User: The target is a bacterial ABM domain-containing protein: MTIEYIRYVLVEHEPAALIAAYEQARVHLDMAPECLAYDLTQCDDEPNSLILRIEWTSGAAHMQGFRRGPHFPPFLAAIRAFIPEIAEMRHYRPRIVSGS

The starting nanobody, numbered sequentially along its chain, is: EVQLVESGGGLVQAGGSLRLFCAASGFISNSLTAAWLRQAPGKRREWVADINSYGSTNYADSVKDRFTISRDNAKNTVSLQMNSLKPEDTAIYFCARGLDSFPGLDHDDESDYFYWGQGTQVTVSS

Folding the sequences together gives this model.
Amino acid sequence: MTIEYIRYVLVEHEPAALIAAYEQARVHLDMAPECLAYDLTQCDDEPNSLILRIEWTSGAAHMQGFRRGPHFPPFLAAIRAFIPEIAEMRHYRPRIVSGS
Amino acid sequence: EVQLVESGGGLVQAGGSLRLFCAASGFISNSLTAAWLRQAPGKRREWVADINSYGSTNYADSVKDRFTISRDNAKNTVSLQMNSLKPEDTAIYFCARGLDSFPGLDHDDESDYFYWGQGTQVTVSS
Repeated sequence: MTIEYIRYVLVEHEPAALIAAYEQARVHLDMAPECLAYDLTQCDDEPNSLILRIEWTSGAAHMQGFRRGPHFPPFLAAIRAFIPEIAEMRHYRPRIVSGS
Repeated sequence: EVQLVESGGGLVQAGGSLRLFCAASGFISNSLTAAWLRQAPGKRREWVADINSYGSTNYADSVKDRFTISRDNAKNTVSLQMNSLKPEDTAIYFCARGLDSFPGLDHDDESDYFYWGQGTQVTVSS
């Protein structure tokens, strides 16, 4: 399993527009067997800063499965307008330190 | 609307050098990968070089050690220094931006590039 964090820092769009785009896009994550979970969060102090967190079964499943599969084109189409405003996008090893 | 504009193309004799530049009209994040691709007459567009958001570079074997890709994150511009040019380097050169590609992926898969310039002609005479 790997975690992808995608940070948006919105310049040309309002946060509501990005949120609405992900409400449209999420169905394509729901249909993708490589995607285990996702959430979109918004910074309390910086409303134009949002983070999408996606749990993938593996880095290979994300990059060679989802990105090359049938669900990526419609997912991309839903969020394409916001791609220039991605400030960071990286994969992380999960649960190095965790609790509940 | 983000539009990419290439410049610096032209006619040069074999063994010469050119420097291509790519500028964006509009906002585009420094977090996107930048690439140069080229299309020779009658051939498919082929990948030449890319540079990711961390400055890591990759080159096609045919241009390795002759071409250097660089980016200026403050100006959000990308350049391609082309040295020791050969007639085989004659092509329309395209600047592209897209999501980061990991090492070992198929660089010829253009589906990862979402913003493209119109291209600039480079002609290398013998």

Expert: Every structure and outcome here comes from computational prediction, with nothing measured in a lab.

User: In which direction does the binder replacement Tyr54→Arg push binding?

Expert: Nowhere; predicted binding stays put. Tyr54, in CDR2, rests against target Arg90 and hydrogen-bonds to it. Arginine keeps the contact but trades the bond for two neighbouring positive charges, which this spot seems to tolerate. The start remains the running best.

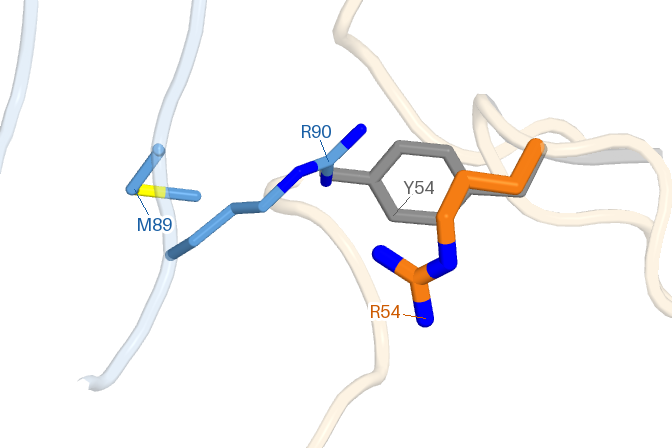
Tyr54→Arg beside target Met89 and Arg90, with the old side chain gray, the new one orange and target residues blue. The close-ups each come from a single predicted structure, whose polar contacts are dashed; a bond that most other predictions lack is treated as absent in the text.

User: Does Ser31→Met improve binding, or is it a liability?

Expert: Neither; it's predicted to be neutral and is not kept. This CDR1 serine hydrogen-bonds to the backbone of target Ile86 and touches Ala87. Methionine loses the bond but lies against target Ala87 and Glu88, perhaps an even exchange.

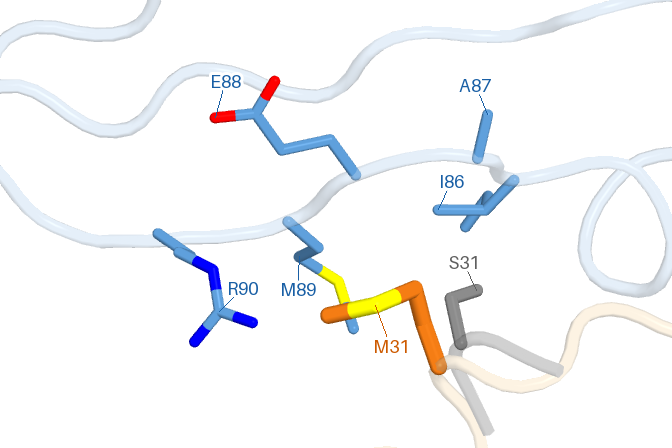
Ser31→Met with target Ile86, Ala87 and Glu88.

User: Can I order Ser31→Met with Phe102→Met without worrying about losing binding?

Expert: Yes, binding is expected to hold steady. Met31 touches target Ile86 and Glu88. In CDR3, Phe102 contacts target Met63 and His91, while methionine keeps only Met63, so the ring appears dispensable here. The running best is unchanged.

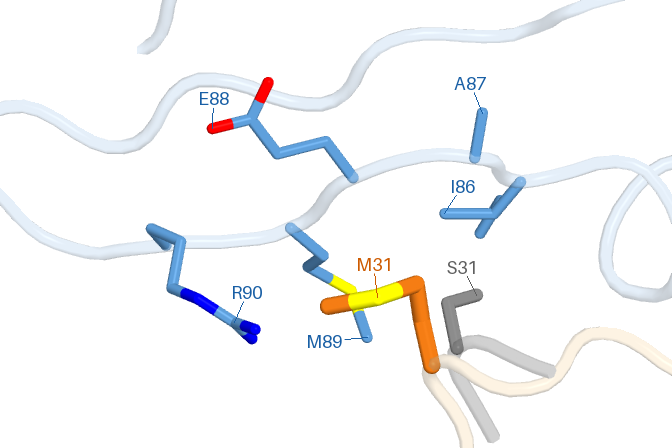
The pair's Ser31→Met replacement, along target Ile86 to Arg90.

User: Which way do Phe27→Ile and Phe114→Arg together push binding?

Expert: Sharply downward in the prediction, with no reliable placement of the binder. In the start, CDR1's Phe27 touches target Val11, Pro84 and Glu85, and CDR3's Phe114 touches target Leu76, Arg80 and Ile83. A positive charge may suit that greasy patch beside Arg80 poorly, but either replacement could be responsible.

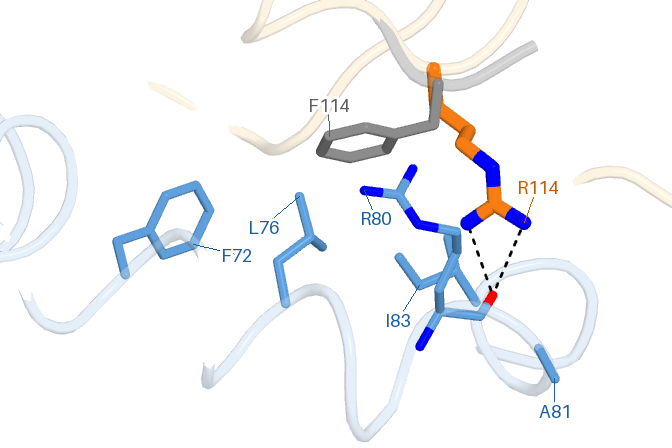
Phe114→Arg with target Leu76, Arg80 and Ile83.

User: Is Tyr115→Val an improvement or a liability?

Expert: Neither; modelled binding is about the same, and tyrosine stays. Its ring, in CDR3, leans on target Pro84, whereas the shorter valine finds no lasting partner. Binder Asp112 also loses its salt bridge to target Arg68, with no evident net cost.

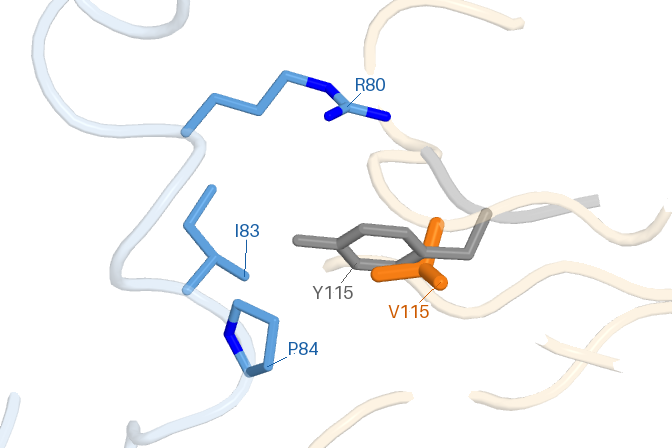
Tyr115→Val with target Arg80, Ile83 and Pro84.

User: Can I order Ile28→Ala with Phe114→Val without losing binding?

Expert: Yes, binding is predicted to improve, and this mutant becomes the running best. Where CDR1's Ile28 simply touches target Pro84, alanine forms a backbone-to-backbone hydrogen bond with it and contacts Glu85. Val114 gives up packing against target Leu76 and Arg80, but keeps Ile83 and its own backbone's bond to Arg80. Smaller side chains may let the loops settle better, though the credit cannot be divided.

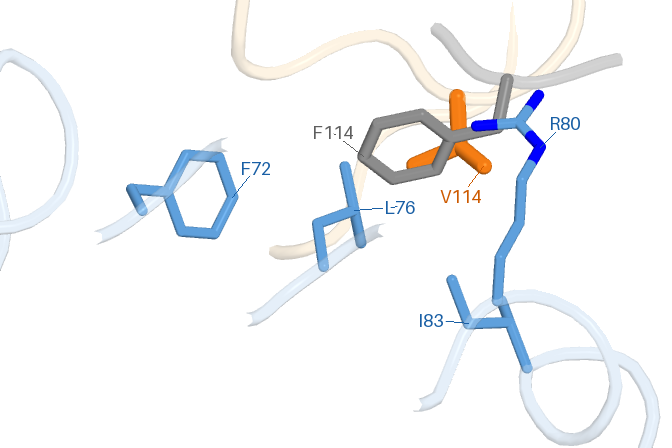
Phe114→Val with target Phe72, Leu76, Arg80 and Ile83.

User: In which direction do Tyr54→Phe and Gly104→Ala push binding?

Expert: Nowhere; computed binding holds, and neither is kept. Tyr54 has already lost its hydrogen bond to target Arg90 in the running best, and phenylalanine preserves the packing without a hydroxyl. In CDR3, Gly104 only grazes target Gln64, and alanine makes no consistent contact.

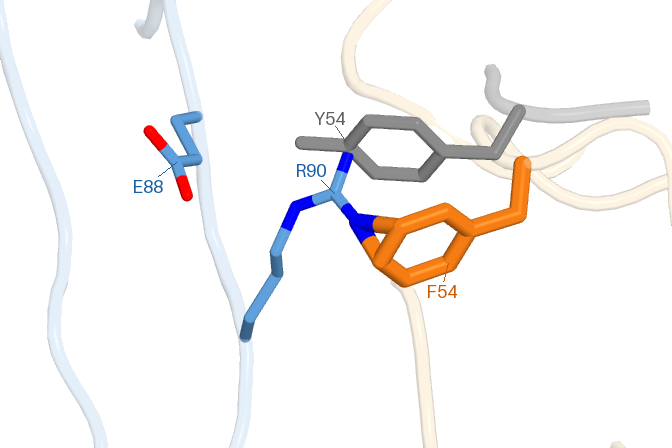
Tyr54→Phe with target Glu88 and Arg90.

User: Does Phe27→Met with Asp112→Trp improve binding, or is it a liability?

Expert: It's a predicted liability. Asp112, in CDR3, forms salt bridges with target Arg67 and Arg68; uncharged tryptophan forfeits both and touches Met63 instead. Met27 only brushes target Pro84, where phenylalanine packs. Either loss could explain the drop.

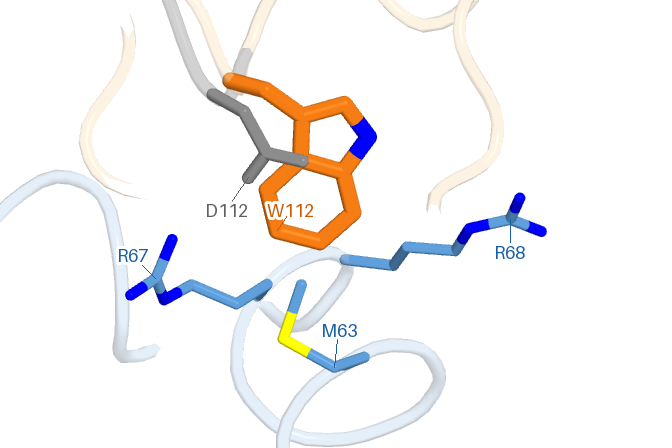
Asp112→Trp with target Met63, Arg67 and Arg68.

User: Can I order Leu99→Trp without worrying about binding?

Expert: No, binding is predicted to drop. Leu99, in CDR3, nestles among target Arg67, Phe72 and Met89. Tryptophan is probably too large for that space, although the mutant has no dependable bound structure to inspect.

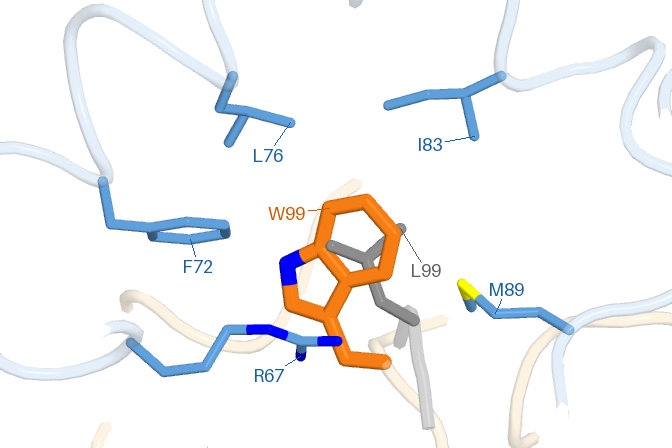
Leu99→Trp with target Arg67, Phe72 and Met89.

User: Where do Leu99→Glu and Val114→Gln take binding?

Expert: Far downward, by the prediction, and the binder's position becomes uncertain. Leu99 and Val114 meet nonpolar target side chains, including Phe72, Met89 and Ile83. Burying a charge or an amide there would plausibly be costly, but the pair doesn't separate the two effects.

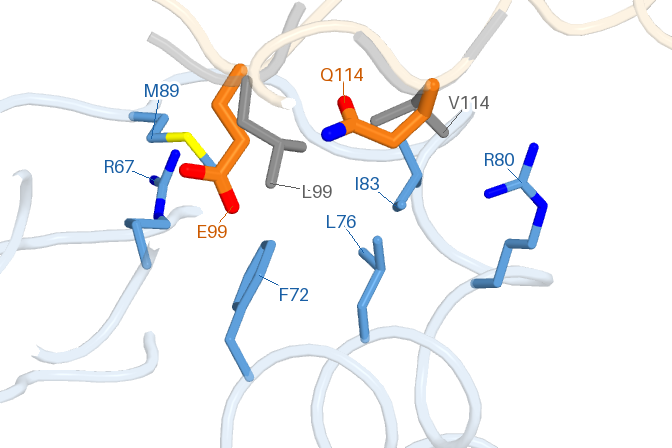
Leu99→Glu and Val114→Gln laid onto the earlier design's pose, with target Phe72, Ile83 and Met89.

User: Does Asp100→Gly help binding or hurt it?

Expert: It improves predicted binding and joins the running best. Asp100, in CDR3, only skims target Met63, Arg67 and Met89. Glycine hydrogen-bonds through its backbone to target Arg67, which gives up its salt bridge with binder Asp112. Glycine's flexibility may let the loop reach that arrangement.

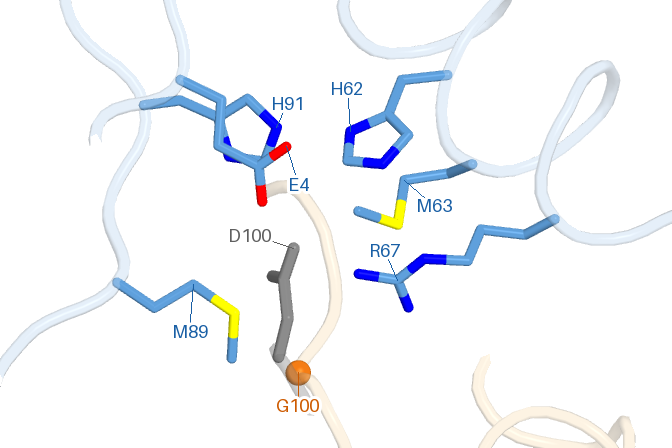
Asp100→Gly with target Met63, Arg67 and Met89.

User: Can I order Ser31→Tyr without losing binding?

Expert: No, expected binding falls steeply. Serine touches target Ile86 and Ala87 and bonds to the Ile86 backbone; tyrosine lies against Ala87 and Met89 instead. Methionine loses that bond harmlessly in the starting design, so the bulky, rigid ring is the likelier problem.

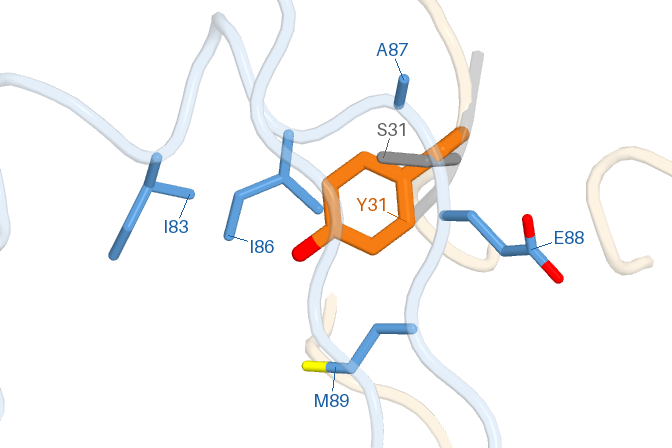
Ser31→Tyr with target Ile86, Ala87 and Met89.

User: In which direction does Phe27→Ile alone push binding?

Expert: Downward, in the prediction. Isoleucine fails to hold phenylalanine's contact with target Pro84. Binder Ala28 also loses target Glu85, and binder Ser29 loses its bond to the target Ile86 backbone, suggesting that the ring helps position CDR1.

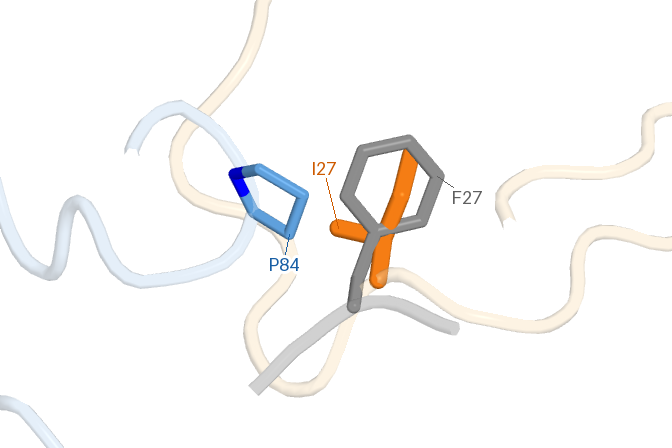
Phe27→Ile with target Pro84.

User: Does His107→Met improve binding, or is it a liability?

Expert: It improves predicted binding greatly and is carried forward. His107, in CDR3, has no stable partner, whereas methionine reaches target Met63, a good match for a flexible, nonpolar chain. The loop's other contacts change too: binder Ser101 gains a backbone hydrogen bond to target His91, and binder Asp108 takes over from Asp109 in pairing with target Arg68. The gain may reflect all of these.

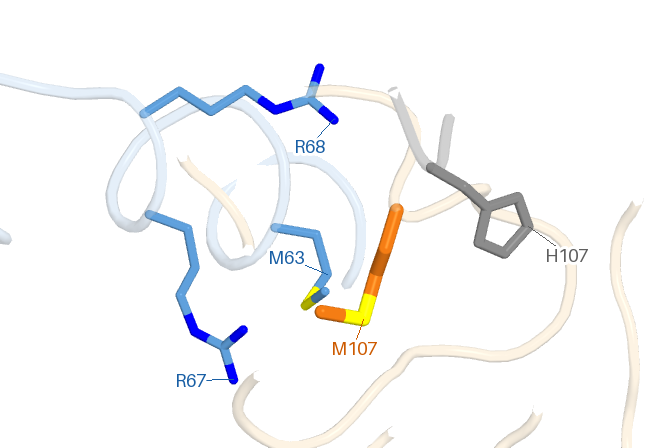
His107→Met with target Met63, Arg67 and Arg68.

User: Can I order Phe27→Ile with Val114→Phe without worrying?

Expert: No, modelled binding drops. Val114 now touches only target Leu76, and phenylalanine adds Ile83 and a backbone bond to Arg80. But Ile27 scarcely reaches target Pro84, and binder Gly100 loses its bond to target Arg67. Since Phe27→Ile hurts by itself, Phe114 need not be to blame.

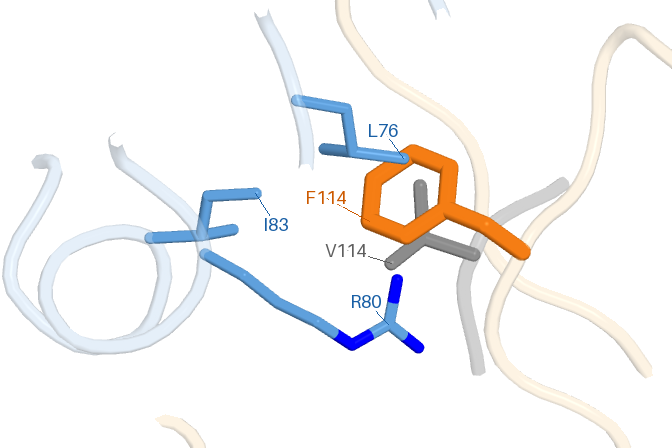
Val114→Phe with target Leu76, Arg80 and Ile83.

User: Which way does Met107→Glu push binding?

Expert: Strongly downward, as computed. Glutamate loses the contact with target Met63, and the links from binder Ser101 to target His91 and binder Asp108 to target Arg68 go too. This supports the idea that nonpolar packing at 107 organizes the loop.

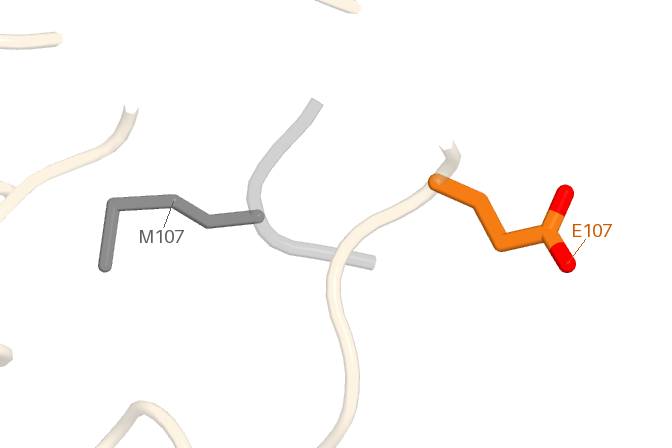
Met107→Glu, with the old binder laid onto the new pose.

User: Is Val114→Trp an improvement or a liability?

Expert: It's a large predicted liability. Tryptophan keeps valine's contact with target Leu76 and adds Phe72, Ile83 and a backbone bond to Arg80. Those contacts don't explain the fall; fitting so large a ring may strain the interface.

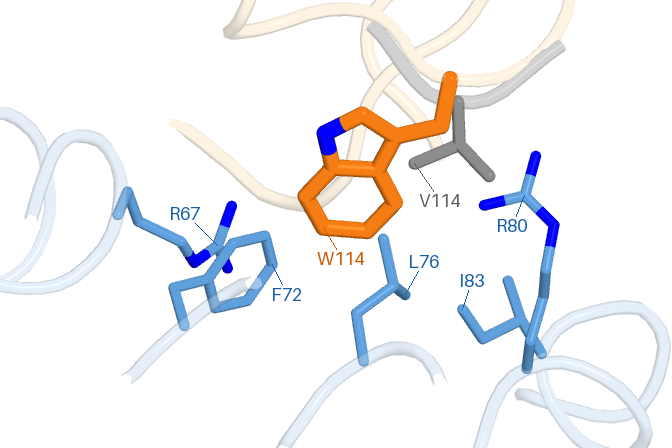
Val114→Trp with target Phe72, Leu76, Arg80 and Ile83.

User: Can I order Phe102→Tyr without losing binding?

Expert: Yes, predicted binding holds steady, though the running best keeps phenylalanine. Both rings touch target Thr2, Gly59, Met63 and His91, so the extra hydroxyl seems to make little difference.

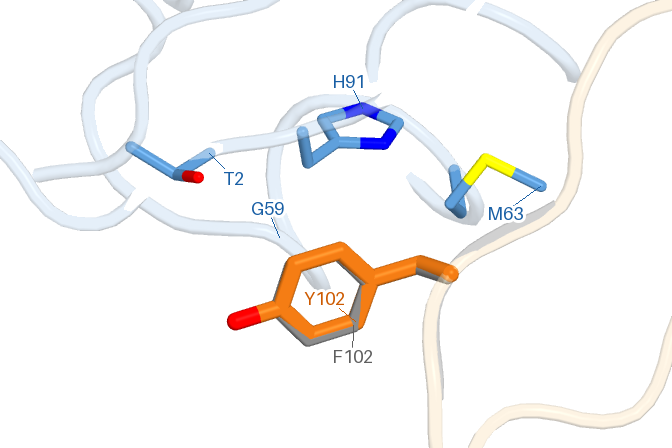
Phe102→Tyr with target Thr2, Gly59, Met63 and His91.

User: In which direction do Ser29→Asn and Leu32→Phe push binding?

Expert: Downward, according to the prediction. In CDR1, Asn29 keeps serine's bond to the target Ile86 backbone and adds Ala87, while Phe32 keeps leucine's contact with target Ile83 and adds Pro84. Binder Ser31, however, loses target Ala87. Either larger side chain might crowd the loop.

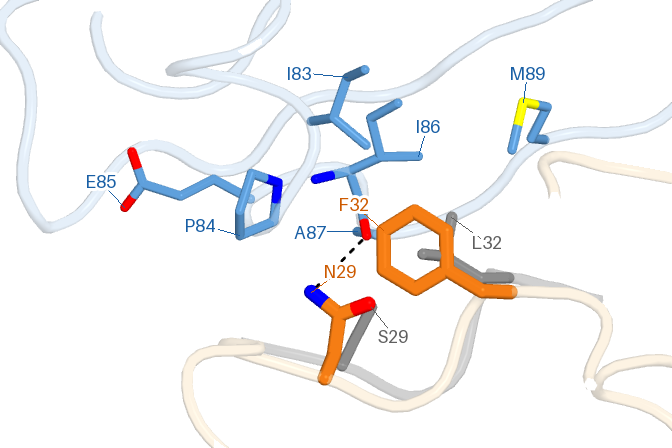
Ser29→Asn and Leu32→Phe with target Ile83, Pro84, Ile86 and Ala87.

User: Which design comes out best overall?

Expert: The one carrying Ile28→Ala, Asp100→Gly, His107→Met and Phe114→Val, predicted to bind far better than the start through a confidently modelled interface: EVQLVESGGGLVQAGGSLRLFCAASGFASNSLTAAWLRQAPGKRREWVADINSYGSTNYADSVKDRFTISRDNAKNTVSLQMNSLKPEDTAIYFCARGLGSFPGLDMDDESDYVYWGQGTQVTVSS

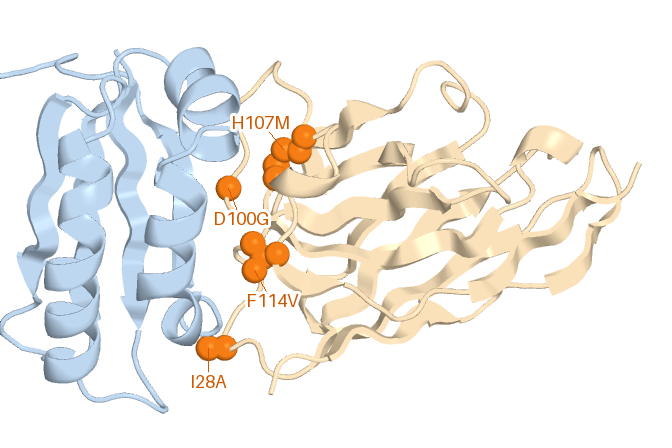
The whole final complex, with the target pale blue, the binder pale orange and side chains that differ from the start as orange spheres.

User: What does this target want from a binder?

Expert: The predictions favor a CDR3 with moderately sized nonpolar side chains: methionine at 107 against target Met63, leucine at 99 against target Phe72, Ile83 and Met89, and valine at 114 against target Leu76. Around them, they favor glycine at binder 100, bonding to target Arg67, and aspartates at binder 108 and 112, pairing with target Arg68.

In CDR1, they favor phenylalanine at 27 on target Pro84 and small residues at 28, 29 and 31 that hydrogen-bond to the target backbone at Pro84 and Ile86. The benefit of binder Ala28 and Val114 is seen only as a pair. Binder positions 54, 102 and 115 tolerate the replacements tried.

The predictions argue against tyrosine at binder 31, tryptophan at 99 or 114, isoleucine at 27 and glutamate at 107. Paired replacements also caution against polar or charged residues at 99 and 114, losing the charge at 112, and enlarging 29 and 32 together. On this surface, a bigger side chain can touch more of the target and still lower predicted binding.